The target is the Sporulation initiation factor Spo0A C-terminal domain-containing protein, from bacteria.

Target sequence: METWHDGEKLLSDIYDLLYRLGLTANYTGFFRISYAIFLSVENPQRLALVTKWLYPEVAKHYGTTWQAVERNIRAAVTLIWNHRSPLLPELFGVPLPPKPRNAQFLAVVAGYFSLSPVA

Starting nanobody, numbered sequentially along the chain: QVQLVESGGGLVQAGDSLRLSCAASGRTFDIYAMGWFRQALGKEREFVAVISATGYSTYYTDSVKGRFTISRDNAKNTVYLQMNSLKPEDTAVYYCARLRRAYSGGSVPDPSNYYWGQGTQVTVSS

All structures and effects described here come from computation, not from experiment.

The first mutant puts tryptophan in place of the binder's Tyr32, which hydrogen-bonds from CDR1 to target Glu90, and phenylalanine in place of Gly55, whose backbone bonds from CDR2 to target His5. The binder is now predicted to bind less readily. No reliable pose emerges, so neither added bulk can be singled out, and the starting design remains the incumbent.

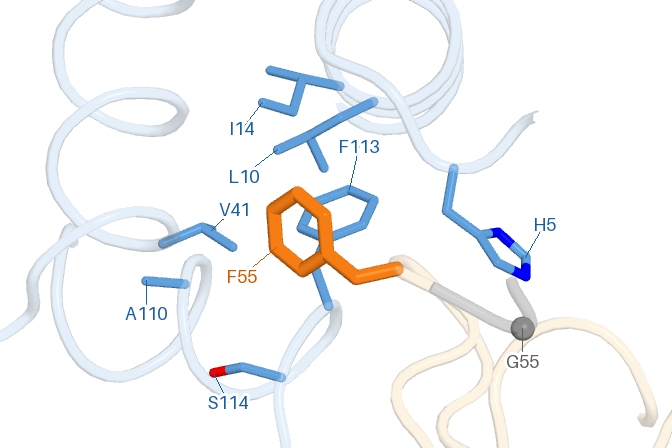
Phenylalanine (orange) in place of Gly55 (gray), overlaid on the earlier pose, with target residues including His5, Leu10 and Phe113 in blue. Only one of the repeated predictions is pictured each time, with dashes for its possible hydrogen bonds; a bond that most other predictions lack is treated as absent in the text.

Next comes glutamate in place of Ala53, a CDR2 residue resting against target Tyr112. The mutation weakens predicted affinity. Its contacts cannot be placed, but a longer, charged side chain plausibly suits this aromatic neighbour less well than a methyl group does.

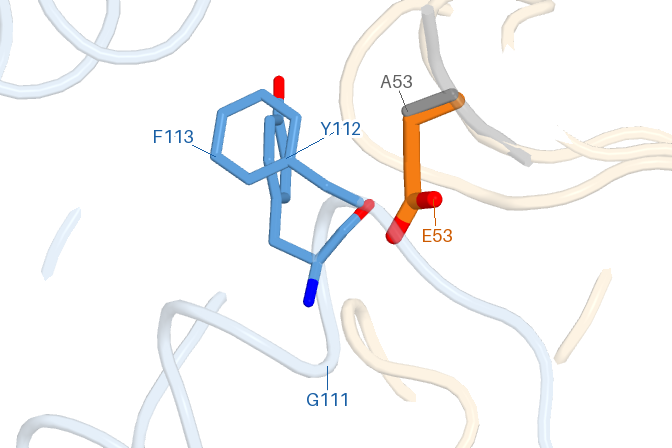
Glutamate in place of Ala53, beside target Gly111, Tyr112 and Phe113.

Serine in place of Asp30 is paired with glycine in place of Ala53. Asp30, in CDR1, forms a salt bridge with target Arg20 and a backbone hydrogen bond to target Tyr112, which Ala53 also touches. In modelled binding, the advantage goes to the incumbent. The pose is uncertain, and losing either the charge or the methyl group could be responsible.

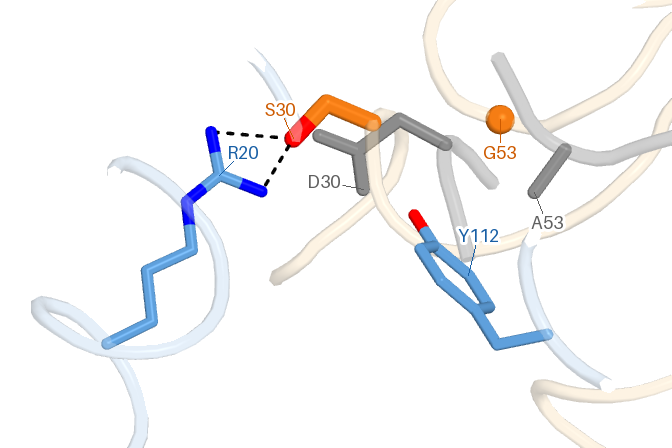
Serine in place of Asp30 and glycine in place of Ala53, with target Arg20 and Tyr112.

Another mutant has only serine in place of Ala53, adding a hydroxyl at the contact with target Tyr112. This would seem to leave predicted affinity lower. There is no dependable structure, but since serine is scarcely larger than alanine, the site probably dislikes polarity.

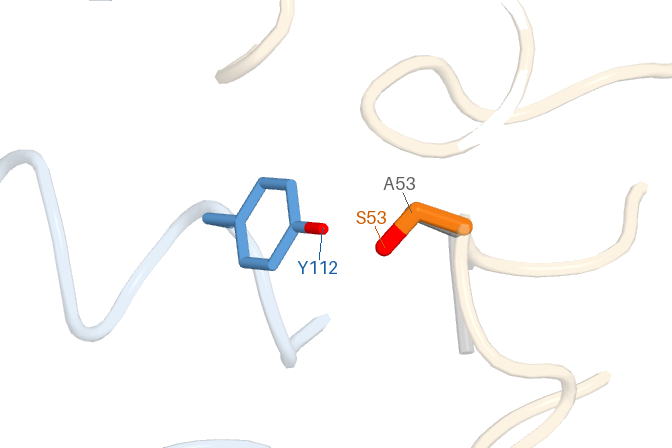
Serine in place of Ala53, next to target Tyr112.

In CDR3, serine goes in place of Tyr103, whose ring lies against target Val108 and Gly111. The change increases computed affinity, and this mutant becomes the incumbent. Ser103 still touches target Val108 and hydrogen-bonds to the target backbone there and at Tyr112. A short hydroxyl side chain apparently fits this helix better than a ring. The gain comes despite the binder losing backbone bonds from Asp30 to target Tyr112 and from its own Val108 to target Ser116, along with Tyr59's contact with target Pro117.

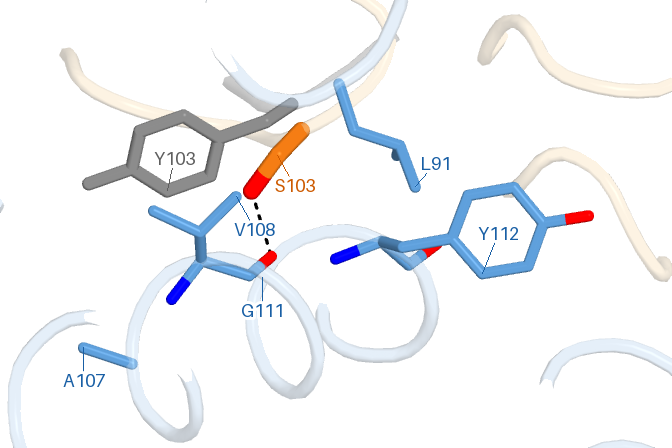
Serine in place of Tyr103, with target Val108, Gly111 and Tyr112.

Methionine is then tried in place of Ser52, which sits in CDR2 against target Leu115. With this mutation, binding is expected to weaken sharply. No trustworthy pose results, and the likeliest reading is that a long side chain has no room here.

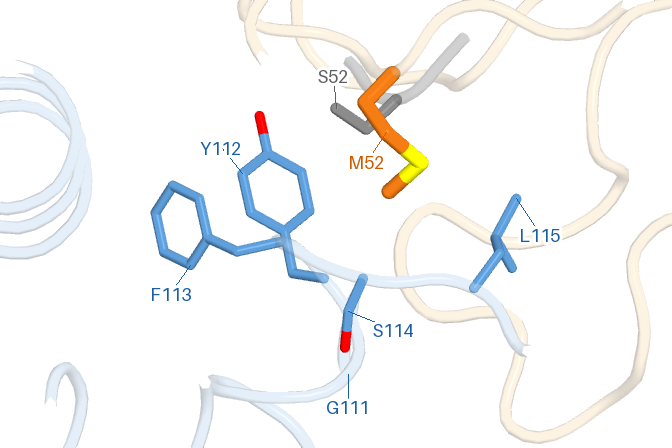
Methionine in place of Ser52, along target Gly111 to Leu115.

The following mutant carries lysine in place of Tyr32, the hydrogen-bond partner of target Glu90, and glutamate in place of Tyr56, which reaches from CDR2 to target His5, Leu10 and Val41. The binder is now predicted to bind far less readily, and its placement is unresolved. Lysine could in principle pair with Glu90, but any such benefit may be outweighed by removing both rings and bringing a charge to a hydrophobic patch.

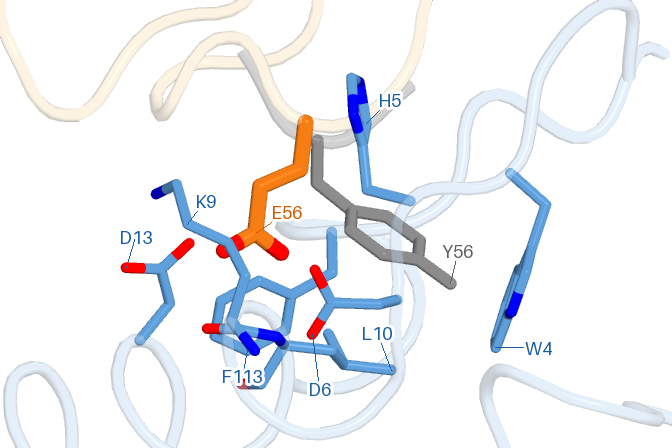
Glutamate in place of Tyr56, overlaid on the earlier pose near target His5, Lys9, Leu10 and Asp13.

Three mutations arrive together: methionine in place of Ile51, isoleucine in place of Gly105 and asparagine in place of Asp110. Ile51, in CDR2, only grazes target Leu115, and the other two, in CDR3, have no lasting contact. The combination improves predicted affinity and is carried forward. Ile105 now lies against target Val108, while Met51 and Asn110 stay as peripheral as their predecessors, and Ser103 loses its bond to the backbone of target Tyr112. The new hydrophobic contact is a plausible cause, though no mutant isolates it.

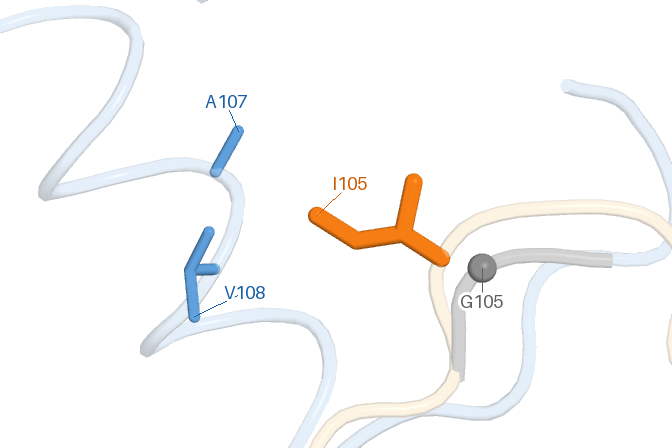
Isoleucine in place of Gly105, with target Ala107 and Val108.

On this background, methionine in place of Ser52 is combined with alanine in place of the binder's Val108, in CDR3. Both original residues touch target Leu115, and Ser52 also bonds to the backbone of target Phe113. Predicted binding favors the incumbent by a wide margin. The mutant has no settled pose. Methionine was damaging alone and may explain this result too, so little can be said about the alanine.

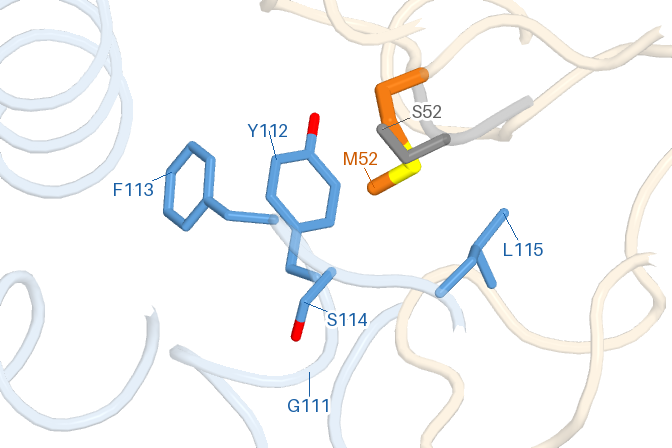
Methionine in place of Ser52, near target Phe113, Ser114 and Leu115.

The next mutant has tryptophan in place of Ala53, glycine in place of Arg101 and phenylalanine in place of Ser103. Ala53 meets target Tyr112, Arg101 in CDR3 leans on target Leu91 and Phe92, and Ser103 bonds to the backbone of target Val108. Together they appear to leave computed affinity far lower, with no credible pose. Crowding at 53 and a ring restored at 103 would both fit earlier results, but the three effects cannot be separated.

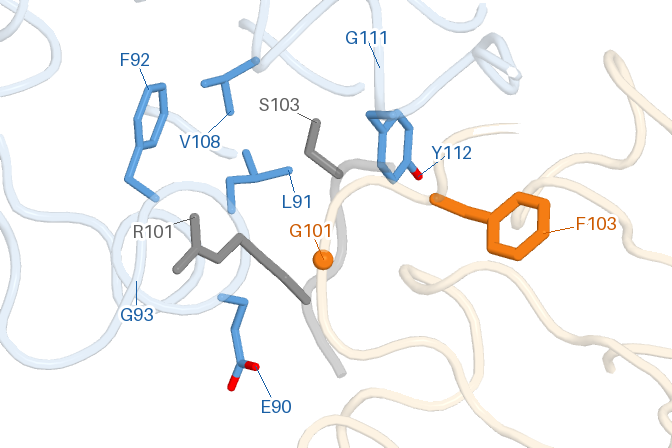
Phenylalanine in place of Ser103 and glycine in place of Arg101, overlaid on the earlier pose with target Leu91, Phe92, Val108 and Tyr112.

Isoleucine goes in place of Ala102, a CDR3 residue that touches target Glu90 and Leu91 and shares a backbone hydrogen bond with Glu90. The change greatly decreases modelled affinity. Ile102 reaches further, to target Leu87 and Tyr112, and binder Ser104 and Ser107 gain contacts. However, the bond to Glu90 disappears, as do Ser52's bond to target Phe113 and Ser57's contact with target Ser114. The branched side chain probably wedges the binder out of position, at a cost that extra packing does not repay.

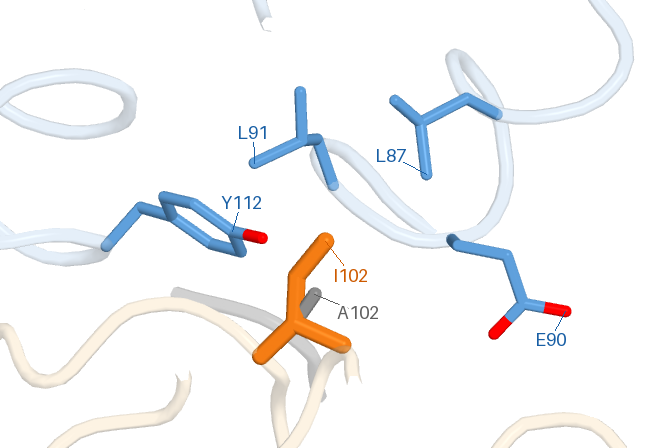
Isoleucine in place of Ala102, among target Leu87, Glu90, Leu91 and Tyr112.

Glutamate in place of Tyr56 is now paired with isoleucine in place of Arg101. The tyrosine covers target Leu10 and Val41, and the arginine target Leu91 and Phe92. With both mutations applied, binding is predicted to weaken greatly. Glu56 forms a salt bridge with target Lys9 and bonds to the backbone of Leu10, but it leaves Val41 and sits near the like charge of target Asp13. Ile101 hardly reaches the target, and binder Ser52, Thr54 and Ser57 lose contacts with target Phe113 or Ser114. The salt bridge seems poor compensation for repulsion and lost packing.

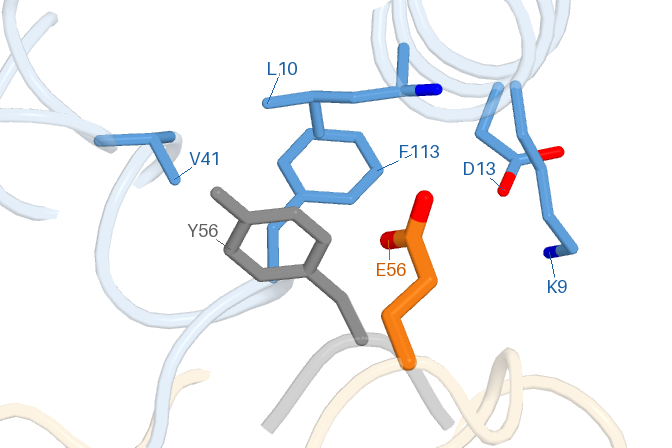
Glutamate in place of Tyr56, with target Lys9, Leu10, Asp13 and Val41.

Methionine in place of Asp30, the salt-bridge partner of target Arg20, comes with tryptophan in place of Ala53, the neighbour of target Tyr112. The binder is now expected to bind much less readily. No pose can be trusted, but methionine cannot keep the charge pair and tryptophan is probably too large, so either could contribute.

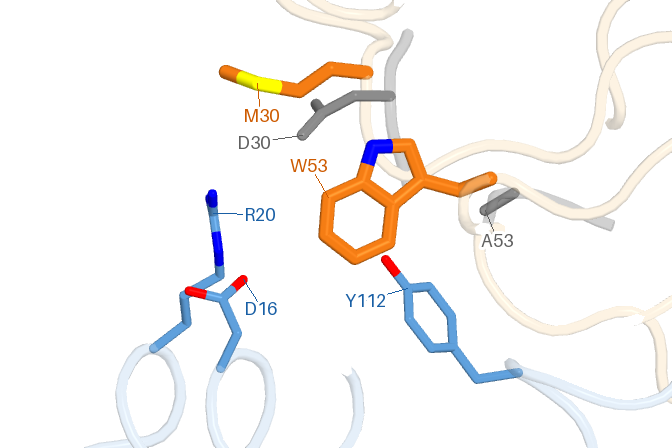
Tryptophan in place of Ala53 and methionine in place of Asp30, with target Asp16, Arg20 and Tyr112.

In CDR1, glutamate goes in place of Ala33, which just brushes target Leu115. This severely weakens predicted affinity. The new contacts are unknown, though pressing a charge against leucine is a likely cause. A light contact does not necessarily mean that a position is free to vary.

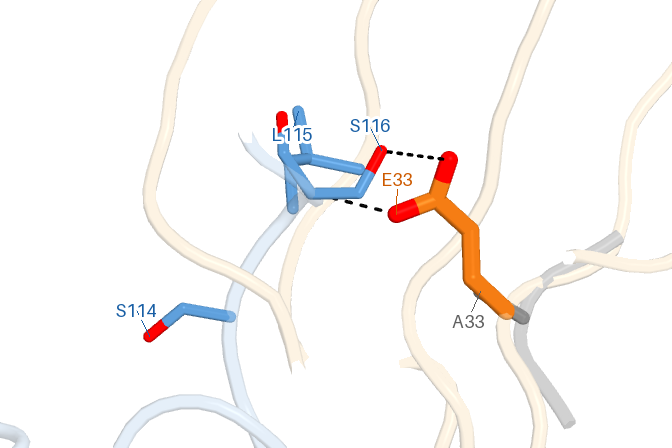
Glutamate in place of Ala33, near target Ser114, Leu115 and Ser116.

Glycine in place of Ser57 is combined with arginine in place of Pro109. Ser57, in CDR2, bonds to the backbone of target Phe113 and touches target Ser114 and Leu115, while Pro109, in CDR3, makes no consistent contact. In predicted binding the advantage goes to the mutant, which becomes the incumbent. Gly57 bonds to Phe113 backbone to backbone, and Arg109 finds no steady partner. Binder Ala33 settles against Leu115, Tyr56 meets Ser114, and Tyr59 bonds to the Ser114 backbone, although Ser104 gives up its bonds to target Gly111 and Ser114. Glycine may let CDR2 sit closer, but an indirect effect of replacing the proline cannot be excluded.

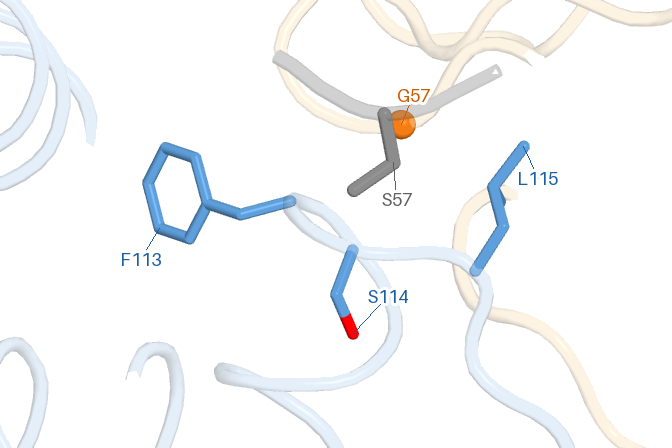
Glycine in place of Ser57, with target Phe113, Ser114 and Leu115.

Leucine is tried in place of Tyr56, which now contacts target Leu10, Val41, Phe113 and Ser114. It would seem to leave modelled affinity much lower. Leu56 touches only target Lys9. CDR3 gains hydrogen bonds to the target backbone, but binder Ser52 and Gly57 lose theirs to Phe113, and Ala33 comes away from target Leu115. Hydrophobicity alone appears insufficient here, and the ring's reach and flat shape may help seat the whole loop.

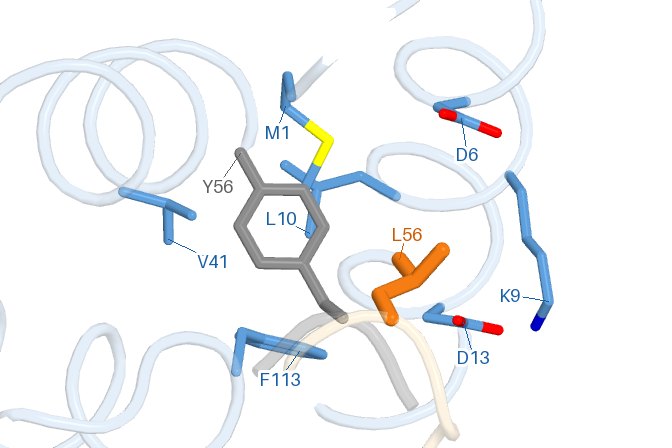
Leucine in place of Tyr56, with target Lys9, Leu10, Val41 and Phe113.

The best design overall has methionine in place of Ile51, glycine in place of Ser57, serine in place of Tyr103, isoleucine in place of Gly105, arginine in place of Pro109 and asparagine in place of Asp110. It is predicted to bind far better than the starting nanobody, and its interface is modelled with confidence.

Final sequence: QVQLVESGGGLVQAGDSLRLSCAASGRTFDIYAMGWFRQALGKEREFVAVMSATGYGTYYTDSVKGRFTISRDNAKNTVYLQMNSLKPEDTAVYYCARLRRASSIGSVRNPSNYYWGQGTQVTVSS

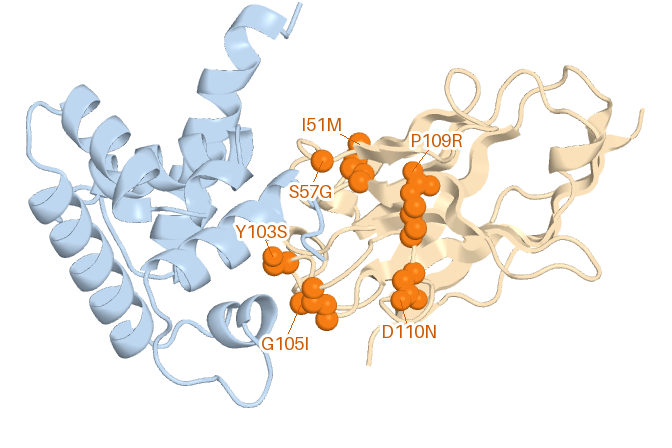
The whole final complex, with the target pale blue, the binder pale orange and the side chains that differ from the start as orange spheres.

The predictions favor a binder that lies close along the target from Val108 to Leu115 and hydrogen-bonds to its backbone, mostly through small residues. Binder Ser103 bonds to target Val108 and Tyr112, Ser52 and Gly57 to target Phe113, and Tyr59 to target Ser114. Target Leu115 is surrounded by uncharged binder residues: Ala33, Val50, Ser52, Tyr59, Ser104 and Val108. Of the retained mutations, only serine at 103 is supported on its own.

Around that core, the models prefer alanine at binder position 53, against target Tyr112, alanine at 102, against target Glu90 and Leu91, and tyrosine at 56, over target Leu10 and Val41. Binder Asp30 and Tyr32, paired with target Arg20 and Glu90 respectively, look worth keeping, though neither is tested alone. The predictions argue against bulk at binder positions 52 and 102, negative charge at 33, polar or large side chains at 53, and loss of the ring at 56. They also give no support to gaining contacts elsewhere at the expense of CDR2's hydrogen bonds to the backbone of target Phe113.